# Mutations in a nanobody modelled against a NusG-like domain

The surface covered by the nanobody centered on the end of a helix and the loop that follows it, where exposed backbone groups lay beside a proline and a glutamate. It extended across neighboring strands to an acidic and aromatic patch and a second helix. This surface belonged to the target, a NusG-like N-terminal domain-containing protein from Holdemania, whose sequence here may represent a single domain.

Target sequence: MRWYFVEVEKHHEEDVLELMKSSPFEAFLPKKQRYFKKQVLVTWVERLLFPGTIMITSDFPQAEFTKQFNEWLSQHSDISQWIHLEEKEYFSLQEDERLFLNSLMNEQHVIPISTGFLNEKQLIVESGPLQGLESRIKKIDRHQRTAQVRFQICGQMMLLNLGLIVKQSD

Starting nanobody (VHH) sequence: QVQLQESGGGLVQAGGSLRLSCAASGSVFSKYKMTWYRQAPGKQREWVATMLKDGKATYASSVEGRFTLSRDNAKNTVYLQMNSLKPEDTAVYYCNLHQGLGSYWGQGTQVTVSS

Predicted complex (target, then binder):
Amino acid sequence: MRWYFVEVEKHHEEDVLELMKSSPFEAFLPKKQRYFKKQVLVTWVERLLFPGTIMITSDFPQAEFTKQFNEWLSQHSDISQWIHLEEKEYFSLQEDERLFLNSLMNEQHVIPISTGFLNEKQLIVESGPLQGLESRIKKIDRHQRTAQVRFQICGQMMLLNLGLIVKQSD
Amino acid sequence: QVQLQESGGGLVQAGGSLRLSCAASGSVFSKYKMTWYRQAPGKQREWVATMLKDGKATYASSVEGRFTLSRDNAKNTVYLQMNSLKPEDTAVYYCNLHQGLGSYWGQGTQVTVSS
Repeated sequence: MRWYFVEVEKHHEEDVLELMKSSPFEAFLPKKQRYFKKQVLVTWVERLLFPGTIMITSDFPQAEFTKQFNEWLSQHSDISQWIHLEEKEYFSLQEDERLFLNSLMNEQHVIPISTGFLNEKQLIVESGPLQGLESRIKKIDRHQRTAQVRFQICGQMMLLNLGLIVKQSD
Repeated sequence: QVQLQESGGGLVQAGGSLRLSCAASGSVFSKYKMTWYRQAPGKQREWVATMLKDGKATYASSVEGRFTLSRDNAKNTVYLQMNSLKPEDTAVYYCNLHQGLGSYWGQGTQVTVSS
């Protein structure tokens, strides 16, 4: 099973996902959970992990996927208007990248928020997907409740902001 | 975990009809998209038709109007009725079930259309 990145018009990712329901393809939007506090309202929201992108799952190797997907798109202008159509190959995550990213996600492809605390200025994650991954965290923002985490995506290092609540330290 | 078995292939003259079956182990069709693909010798697989999770069907332009999908949930079977067959429909026909990260393939059934 491979996860293909498909570039779509930003802010139309959910529209494309809905339209893909009427296709032979299975698609999803990787998301991350965020925590927001506004006055007395406390909310947990989901944000896109990769804005301007939809993930398509397929058993097809790259060349066959490219052929199948482009041929299907050529017959469906309602979807193809939101996809950056080019005569190029689509690329999938490397297997180790896919397995690692999937290990952080729940069944809805959402990376849940993690919680932790500081012990002598050292972060200890006590629950959530970042547990045991503290060495990947480059920066913490306690006010925004995020951790900037290093990932390898298609062979390149990226920094993704994931949800982290740091409890009050003593 | 899901097993698929295609059947109903064979030799038929041009203009004839066949009905292919894809039988699944277990009750899966409300959860999965079911797709027929076909592959002629020396060619890549070609999308034929998809039964959506809600029971609606979509077809490739090359077969629309000639082929019809139906399903029998009690028998865990999807049927592909193929009418007005042409020599270019000659291929091995595969059924696939796909939902999220789960994907299952049958072994294929040969369809041969002679002129």

All structures were predicted, and each effect on binding was computed from the modelled interface rather than measured. Residues are numbered sequentially along each chain, without an antibody numbering scheme. Each round made one mutation in the running best, initially the starting nanobody, and was compared with it.

## Round 1: Q99→L

Q99→L, in the binder's CDR3, was predicted to diminish binding greatly, and the starting design remained the running best. The glutamine had only grazed target E26, yet with leucine the complex could not be modelled reliably. So marginal a contact does not explain the result. The glutamine may have supported the shape of CDR3, whose neighboring residues bonded to the target.

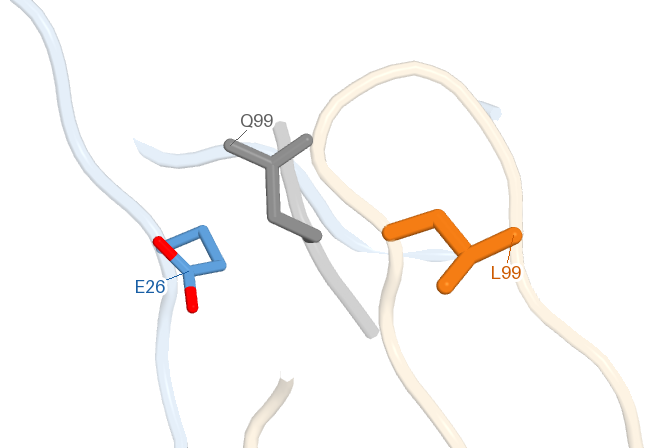
Q99→L is shown near target E26, with the old side chain in gray, the new one in orange and target residues in blue. Only one of the repeated predictions is pictured each time, with dashes for its possible hydrogen bonds; the description keeps to bonds found in a majority of the models.

## Round 2: L52→A

L52→A, in CDR2, gave a predicted gain and became the running best. Leucine had rested against target S22 at the helix end, whereas alanine only brushed target K21 and S22. Contacts appeared around it: binder T35 met target P24, binder T50 met target S23, and binder T58 formed a hydrogen bond to the backbone of target S22. The smaller side chain probably let this face of the nanobody settle closer to the helix and loop.

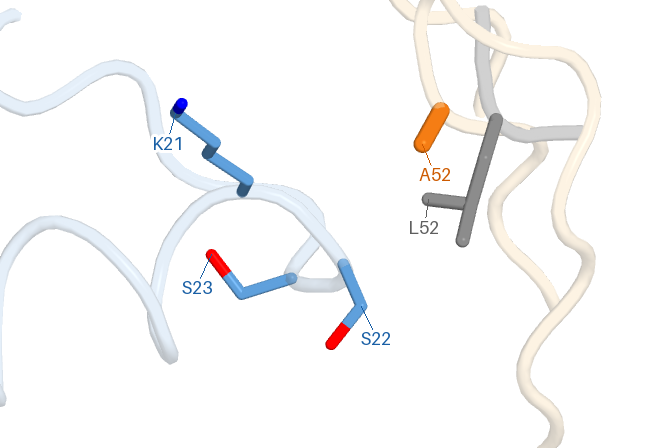
L52→A is shown with target K21, S22 and S23.

## Round 3: K53→R

The modelled interaction was essentially unchanged by K53→R in CDR2, so lysine was retained. Both side chains formed a salt bridge with target E26. A long, positively charged residue evidently served here in either form, with no apparent advantage from arginine's broader guanidinium group.

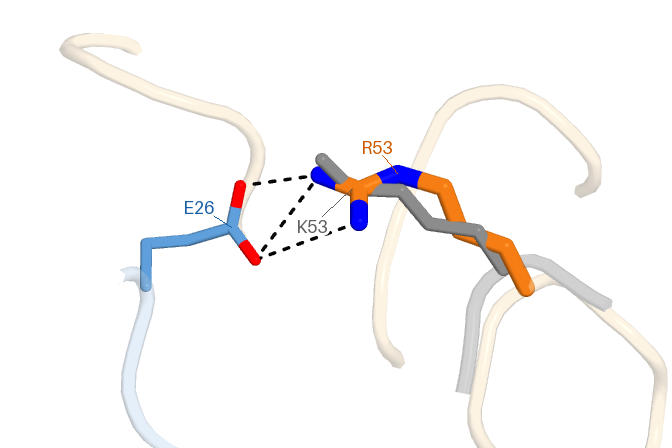
K53→R is shown with target E26.

## Round 4: K33→T

K33→T, in CDR1, was strongly disfavored by the calculation and was discarded. The lysine had donated hydrogen bonds to the backbone of target M20, K21, S23 and F25, formed a salt bridge with E26, and lain against K21, F25 and E26. Threonine touched only target P24. Backbone carbonyls exposed at the end of a helix are good partners for an ammonium group, and threonine presumably lacked both the reach and the charge to engage them.

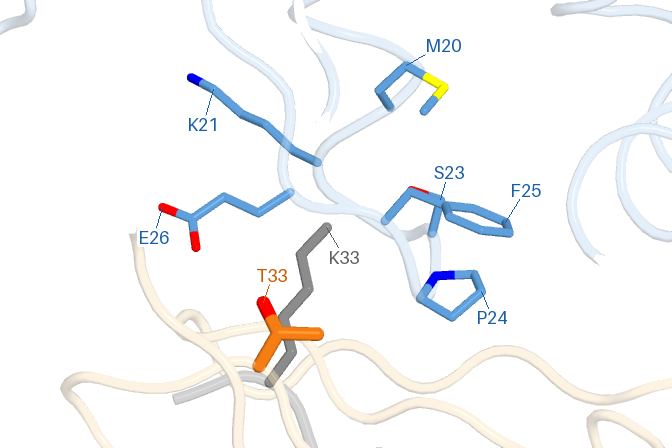
K33→T is shown with target M20, K21 and S23 through E26.

## Round 5: T58→S

T58→S, in CDR2, was computed to be about neutral and was not carried forward. Serine preserved the hydrogen bond that threonine had made to the backbone of target S22. Both residues carry a hydroxyl group, and the extra methyl of threonine appeared to contribute little.

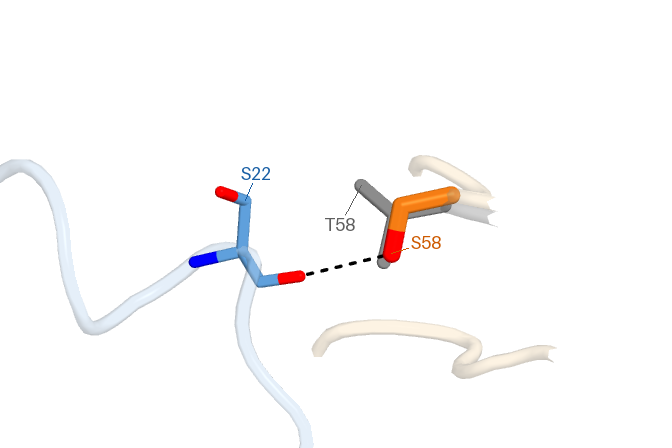
T58→S is shown with target S22.

## Round 6: T35→I

Predicted binding held level with T35→I in CDR1, leaving the running best as it was. Threonine and isoleucine each sat against target P24. Either branched side chain could apparently cover the proline ring, and the larger, more hydrophobic one found no additional partner.

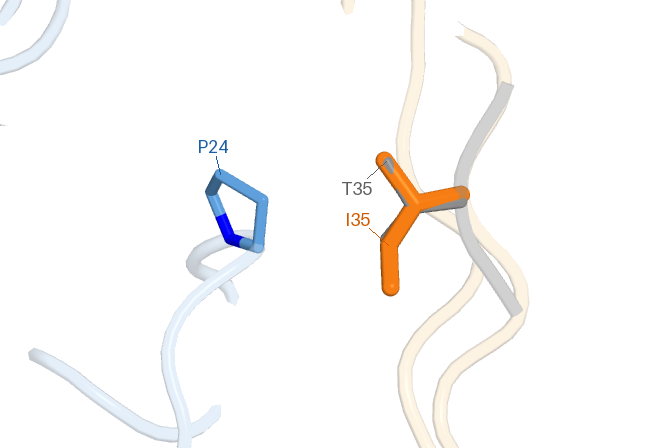
T35→I is shown with target P24.

## Round 7: A52→E

A52→E produced a large predicted loss, and alanine stayed. Alanine had been in light contact with target K21 and S22, but the glutamate variant had no dependable binding mode from which to read contacts. Size alone was an unlikely cause, since the starting design had accommodated leucine. A negative charge close to the carbonyls at the helix end, with limited access to water, was a plausible reason.

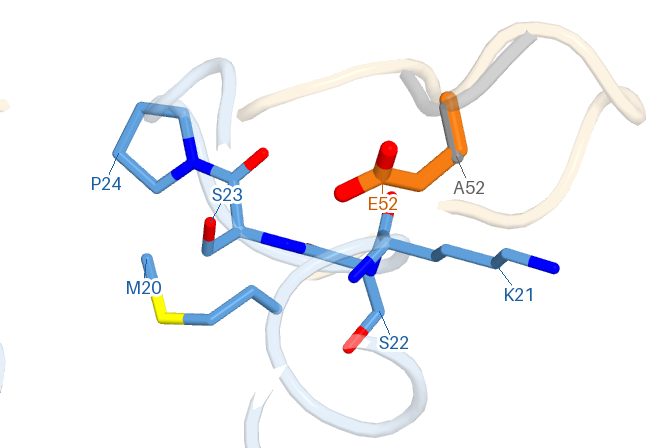
A52→E, superimposed on the earlier design's pose, is shown with target M20 through P24.

## Round 8: L101→R

L101→R, in CDR3, made no appreciable difference to predicted binding and was not kept. Leucine had leaned on target M1, while arginine instead formed hydrogen bonds with target N102 and H109. Binder H98 gained a hydrogen bond to the backbone of target T57, but binder G100 lost its backbone bond to target E26. The gains and losses may have offset each other.

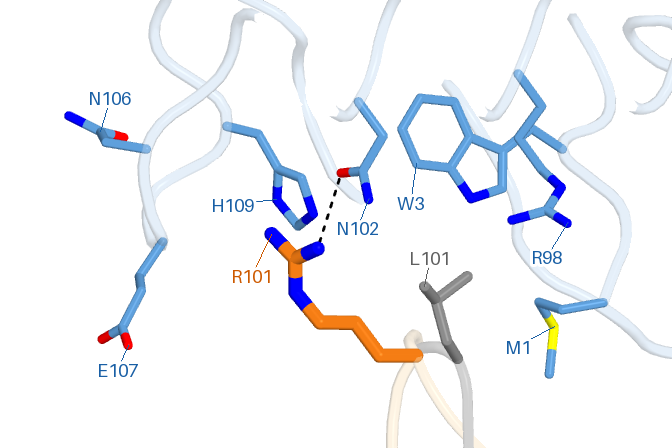
L101→R is shown with target residues including M1, W3, N102 and H109.

## Round 9: S103→T

The modelled interaction became weaker with S103→T in CDR3, so serine was kept. Serine had formed a hydrogen bond with target D59, whereas threonine pressed against target M1 and D59 without that bond. Binder G100 also lost its backbone hydrogen bonds to target E26 and T57, and binder K33 traded contact with target K21 for S23 and P24. Because threonine retains a hydroxyl, its added bulk was the likelier cause, perhaps by displacing CDR3.

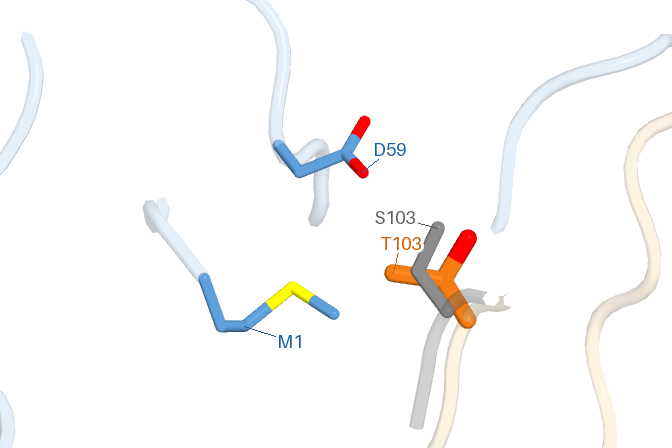
S103→T is shown with target M1 and D59.

## Round 10: S103→H

S103→H was likewise computed to be unfavorable and was set aside. Histidine also lay against target M1 and D59 without reproducing the serine's hydrogen bond. Binder H98 gained contact with target P24 and a hydrogen bond to E26, and binder L101 met target T57. However, target E26 lost its salt bridge with binder K53 and its nonpolar contact with binder K33. Both replacements suggested that position 103 needed a donor small enough to bond to D59 without shifting its surroundings.

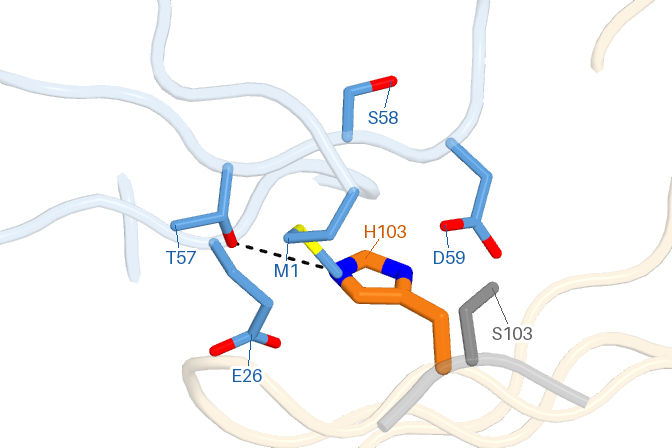
S103→H is shown with target M1, E26, T57, S58 and D59.

## Round 11: H98→R

H98→R, in CDR3, was predicted to boost binding, and it joined L52→A in the running best. Histidine had lain against target E26 and T57 and formed a hydrogen bond with the T57 side chain. Arginine kept that bond and the E26 contact, and also bonded to the T57 backbone, while binder L101 came into contact with T57. The guanidinium group's ability to donate in several directions probably suited this strand. Its charge may also have complemented the nearby glutamate, although no salt bridge was modelled between them.

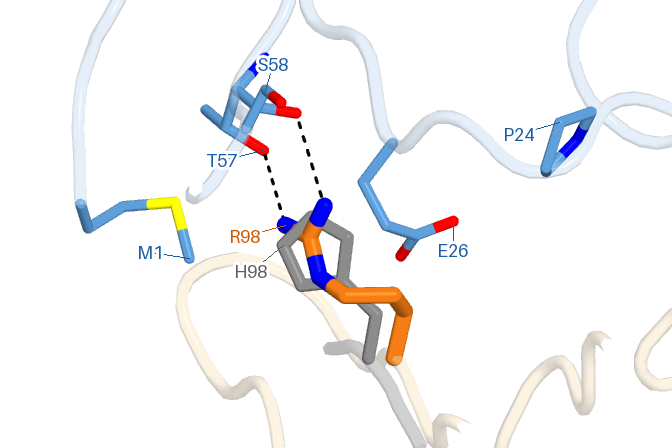
Binder H98→R is shown with target M1, P24, E26, T57 and S58.

## Round 12: K33→D

K33→D was computed to be highly unfavorable, and the running best was unchanged. In that design the lysine bonded to the backbone of target M20, S23 and F25 and paired with E26. With aspartate, no credible complex emerged. A short carboxylate cannot donate those hydrogen bonds and would be expected to repel both the carbonyls and the glutamate, consistent with the need for reach and positive charge inferred from threonine.

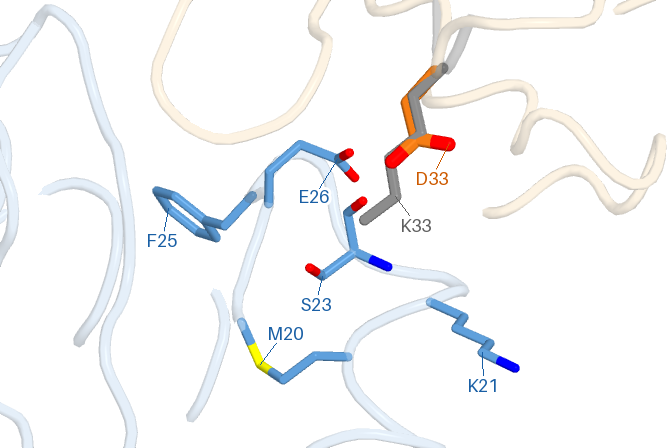
K33→D, superimposed on the earlier design's pose, is shown with target M20, K21, S23, F25 and E26.

## Round 13: L101→D

The calculation favored L101→D, which was added to the running best. Leucine had made nonpolar contacts with target M1, W3 and T57. Aspartate gave up T57, stayed against M1 and W3, and formed a hydrogen bond with W3, whose indole NH is a natural donor to a carboxylate. Arginine's hydrogen bonds to more distant residues had brought no net benefit, albeit in an earlier design. The advantage therefore seemed to come from a short acceptor well placed beside the tryptophan, rather than from polarity in general.

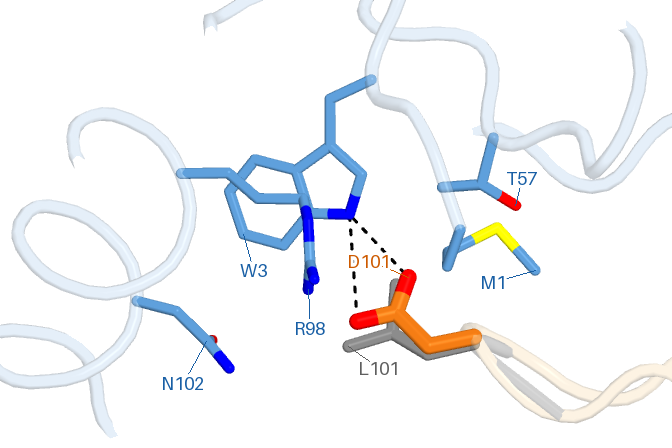
L101→D is shown with target M1, W3, T57, R98 and N102.

## Round 14: K33→P

With K33→P the modelled interaction became much weaker, and lysine was again retained. Its hydrogen bonds to the backbone of target M20, K21, S23 and F25 and its salt bridge with E26 were beyond the chemistry of proline, and the variant could not be placed on the target with confidence. Proline may also have distorted the binder's backbone, but the feature common to all replacements at this position was the loss of a long cationic donor.

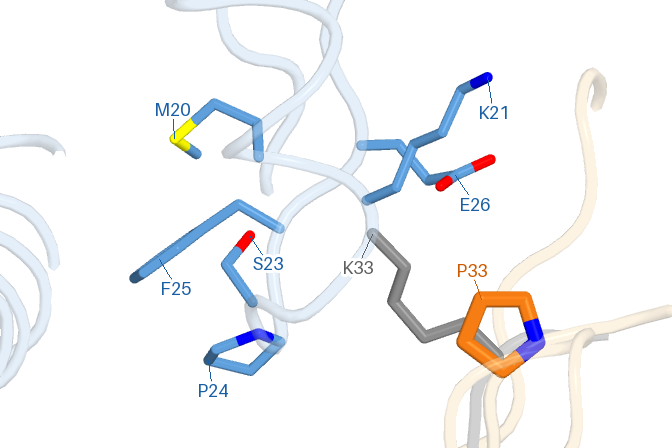
K33→P, superimposed on the earlier design's pose, is shown with target M20, K21 and S23 through E26.

## Round 15: A52→P

A52→P left predicted binding about where it had been and was not adopted. Like alanine, proline only skimmed target K21 and S22. Binder R45 lost a backbone hydrogen bond to target K67, and binder K53 lost its salt bridge with target E26, without an evident net cost. Taken with leucine and glutamate, the result suggested that this position was best filled by a compact, uncharged residue.

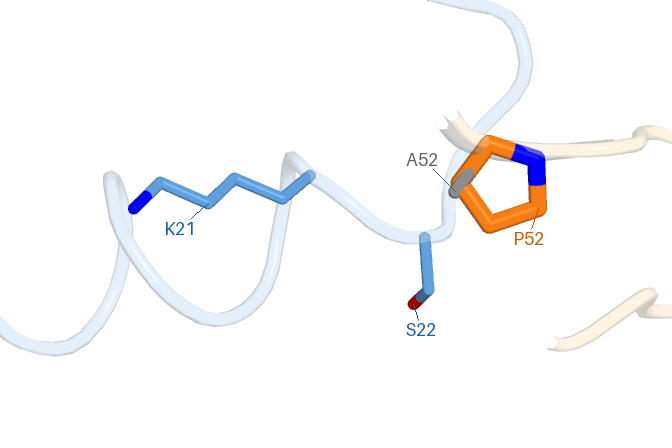
A52→P is shown with target K21 and S22.

## Round 16: T58→K

The calculation showed no clear preference for or against T58→K, and threonine remained. Lysine replaced the hydrogen bond to the backbone of target S22 with one to its side chain, and lay along target S22 and H76. Threonine, serine and lysine thus all found a bond to S22 and fared similarly, suggesting that the position tolerated donors of quite different lengths.

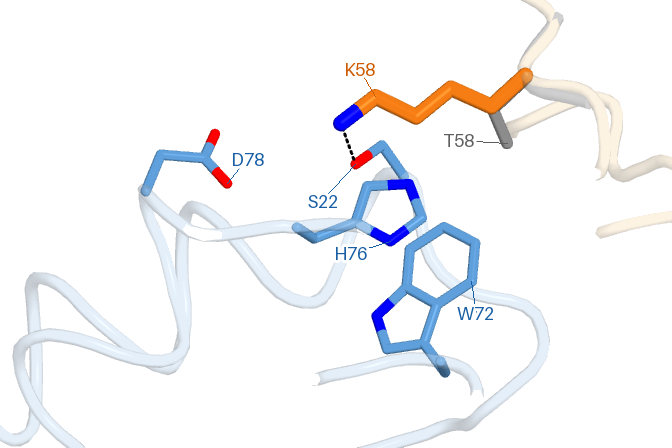
T58→K is shown with target S22, W72, H76 and D78.

## The final design

The best design overall carried L52→A, H98→R and L101→D. It was predicted to bind far better than the starting nanobody, and its interface was modelled with confidence.

Final nanobody sequence: QVQLQESGGGLVQAGGSLRLSCAASGSVFSKYKMTWYRQAPGKQREWVATMAKDGKATYASSVEGRFTLSRDNAKNTVYLQMNSLKPEDTAVYYCNLRQGDGSYWGQGTQVTVSS

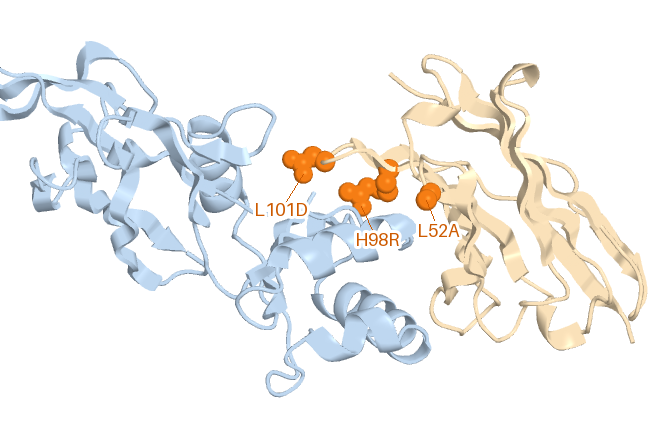
The whole final complex is shown with the target in pale blue, the binder in pale orange and the side chains that differ from the start as orange spheres.

## What the predictions favor against this target

The predictions favored, above all, lysine at binder position 33, reaching the target backbone between M20 and F25 and pairing with E26. Around it, they favored a compact, uncharged residue at position 52 and accepted lysine or arginine at 53, threonine or isoleucine at 35 against target P24, and several hydrogen-bond donors at 58 beside target S22.

In CDR3, the preferred residues were polar and matched in length to their partners: arginine at 98 for target T57, aspartate at 101 for target W3, and serine at 103 for target D59. Binder G100 added backbone hydrogen bonds to target E26 and T57.

Framework residues completed the modelled interface, although none was mutated and their importance remained untested. Binder Y37, R45 and W105 covered target F60, with R45 also pairing with E64 and W105 bonding to D59. Binder W47 lay against target P24, W72 and H76.

The calculations argued against short or non-cationic replacements for binder K33, bulk or negative charge at 52, and residues larger than serine at 103. They also argued against leucine in place of binder Q99, a residue that appeared to matter despite having almost no contact with the target.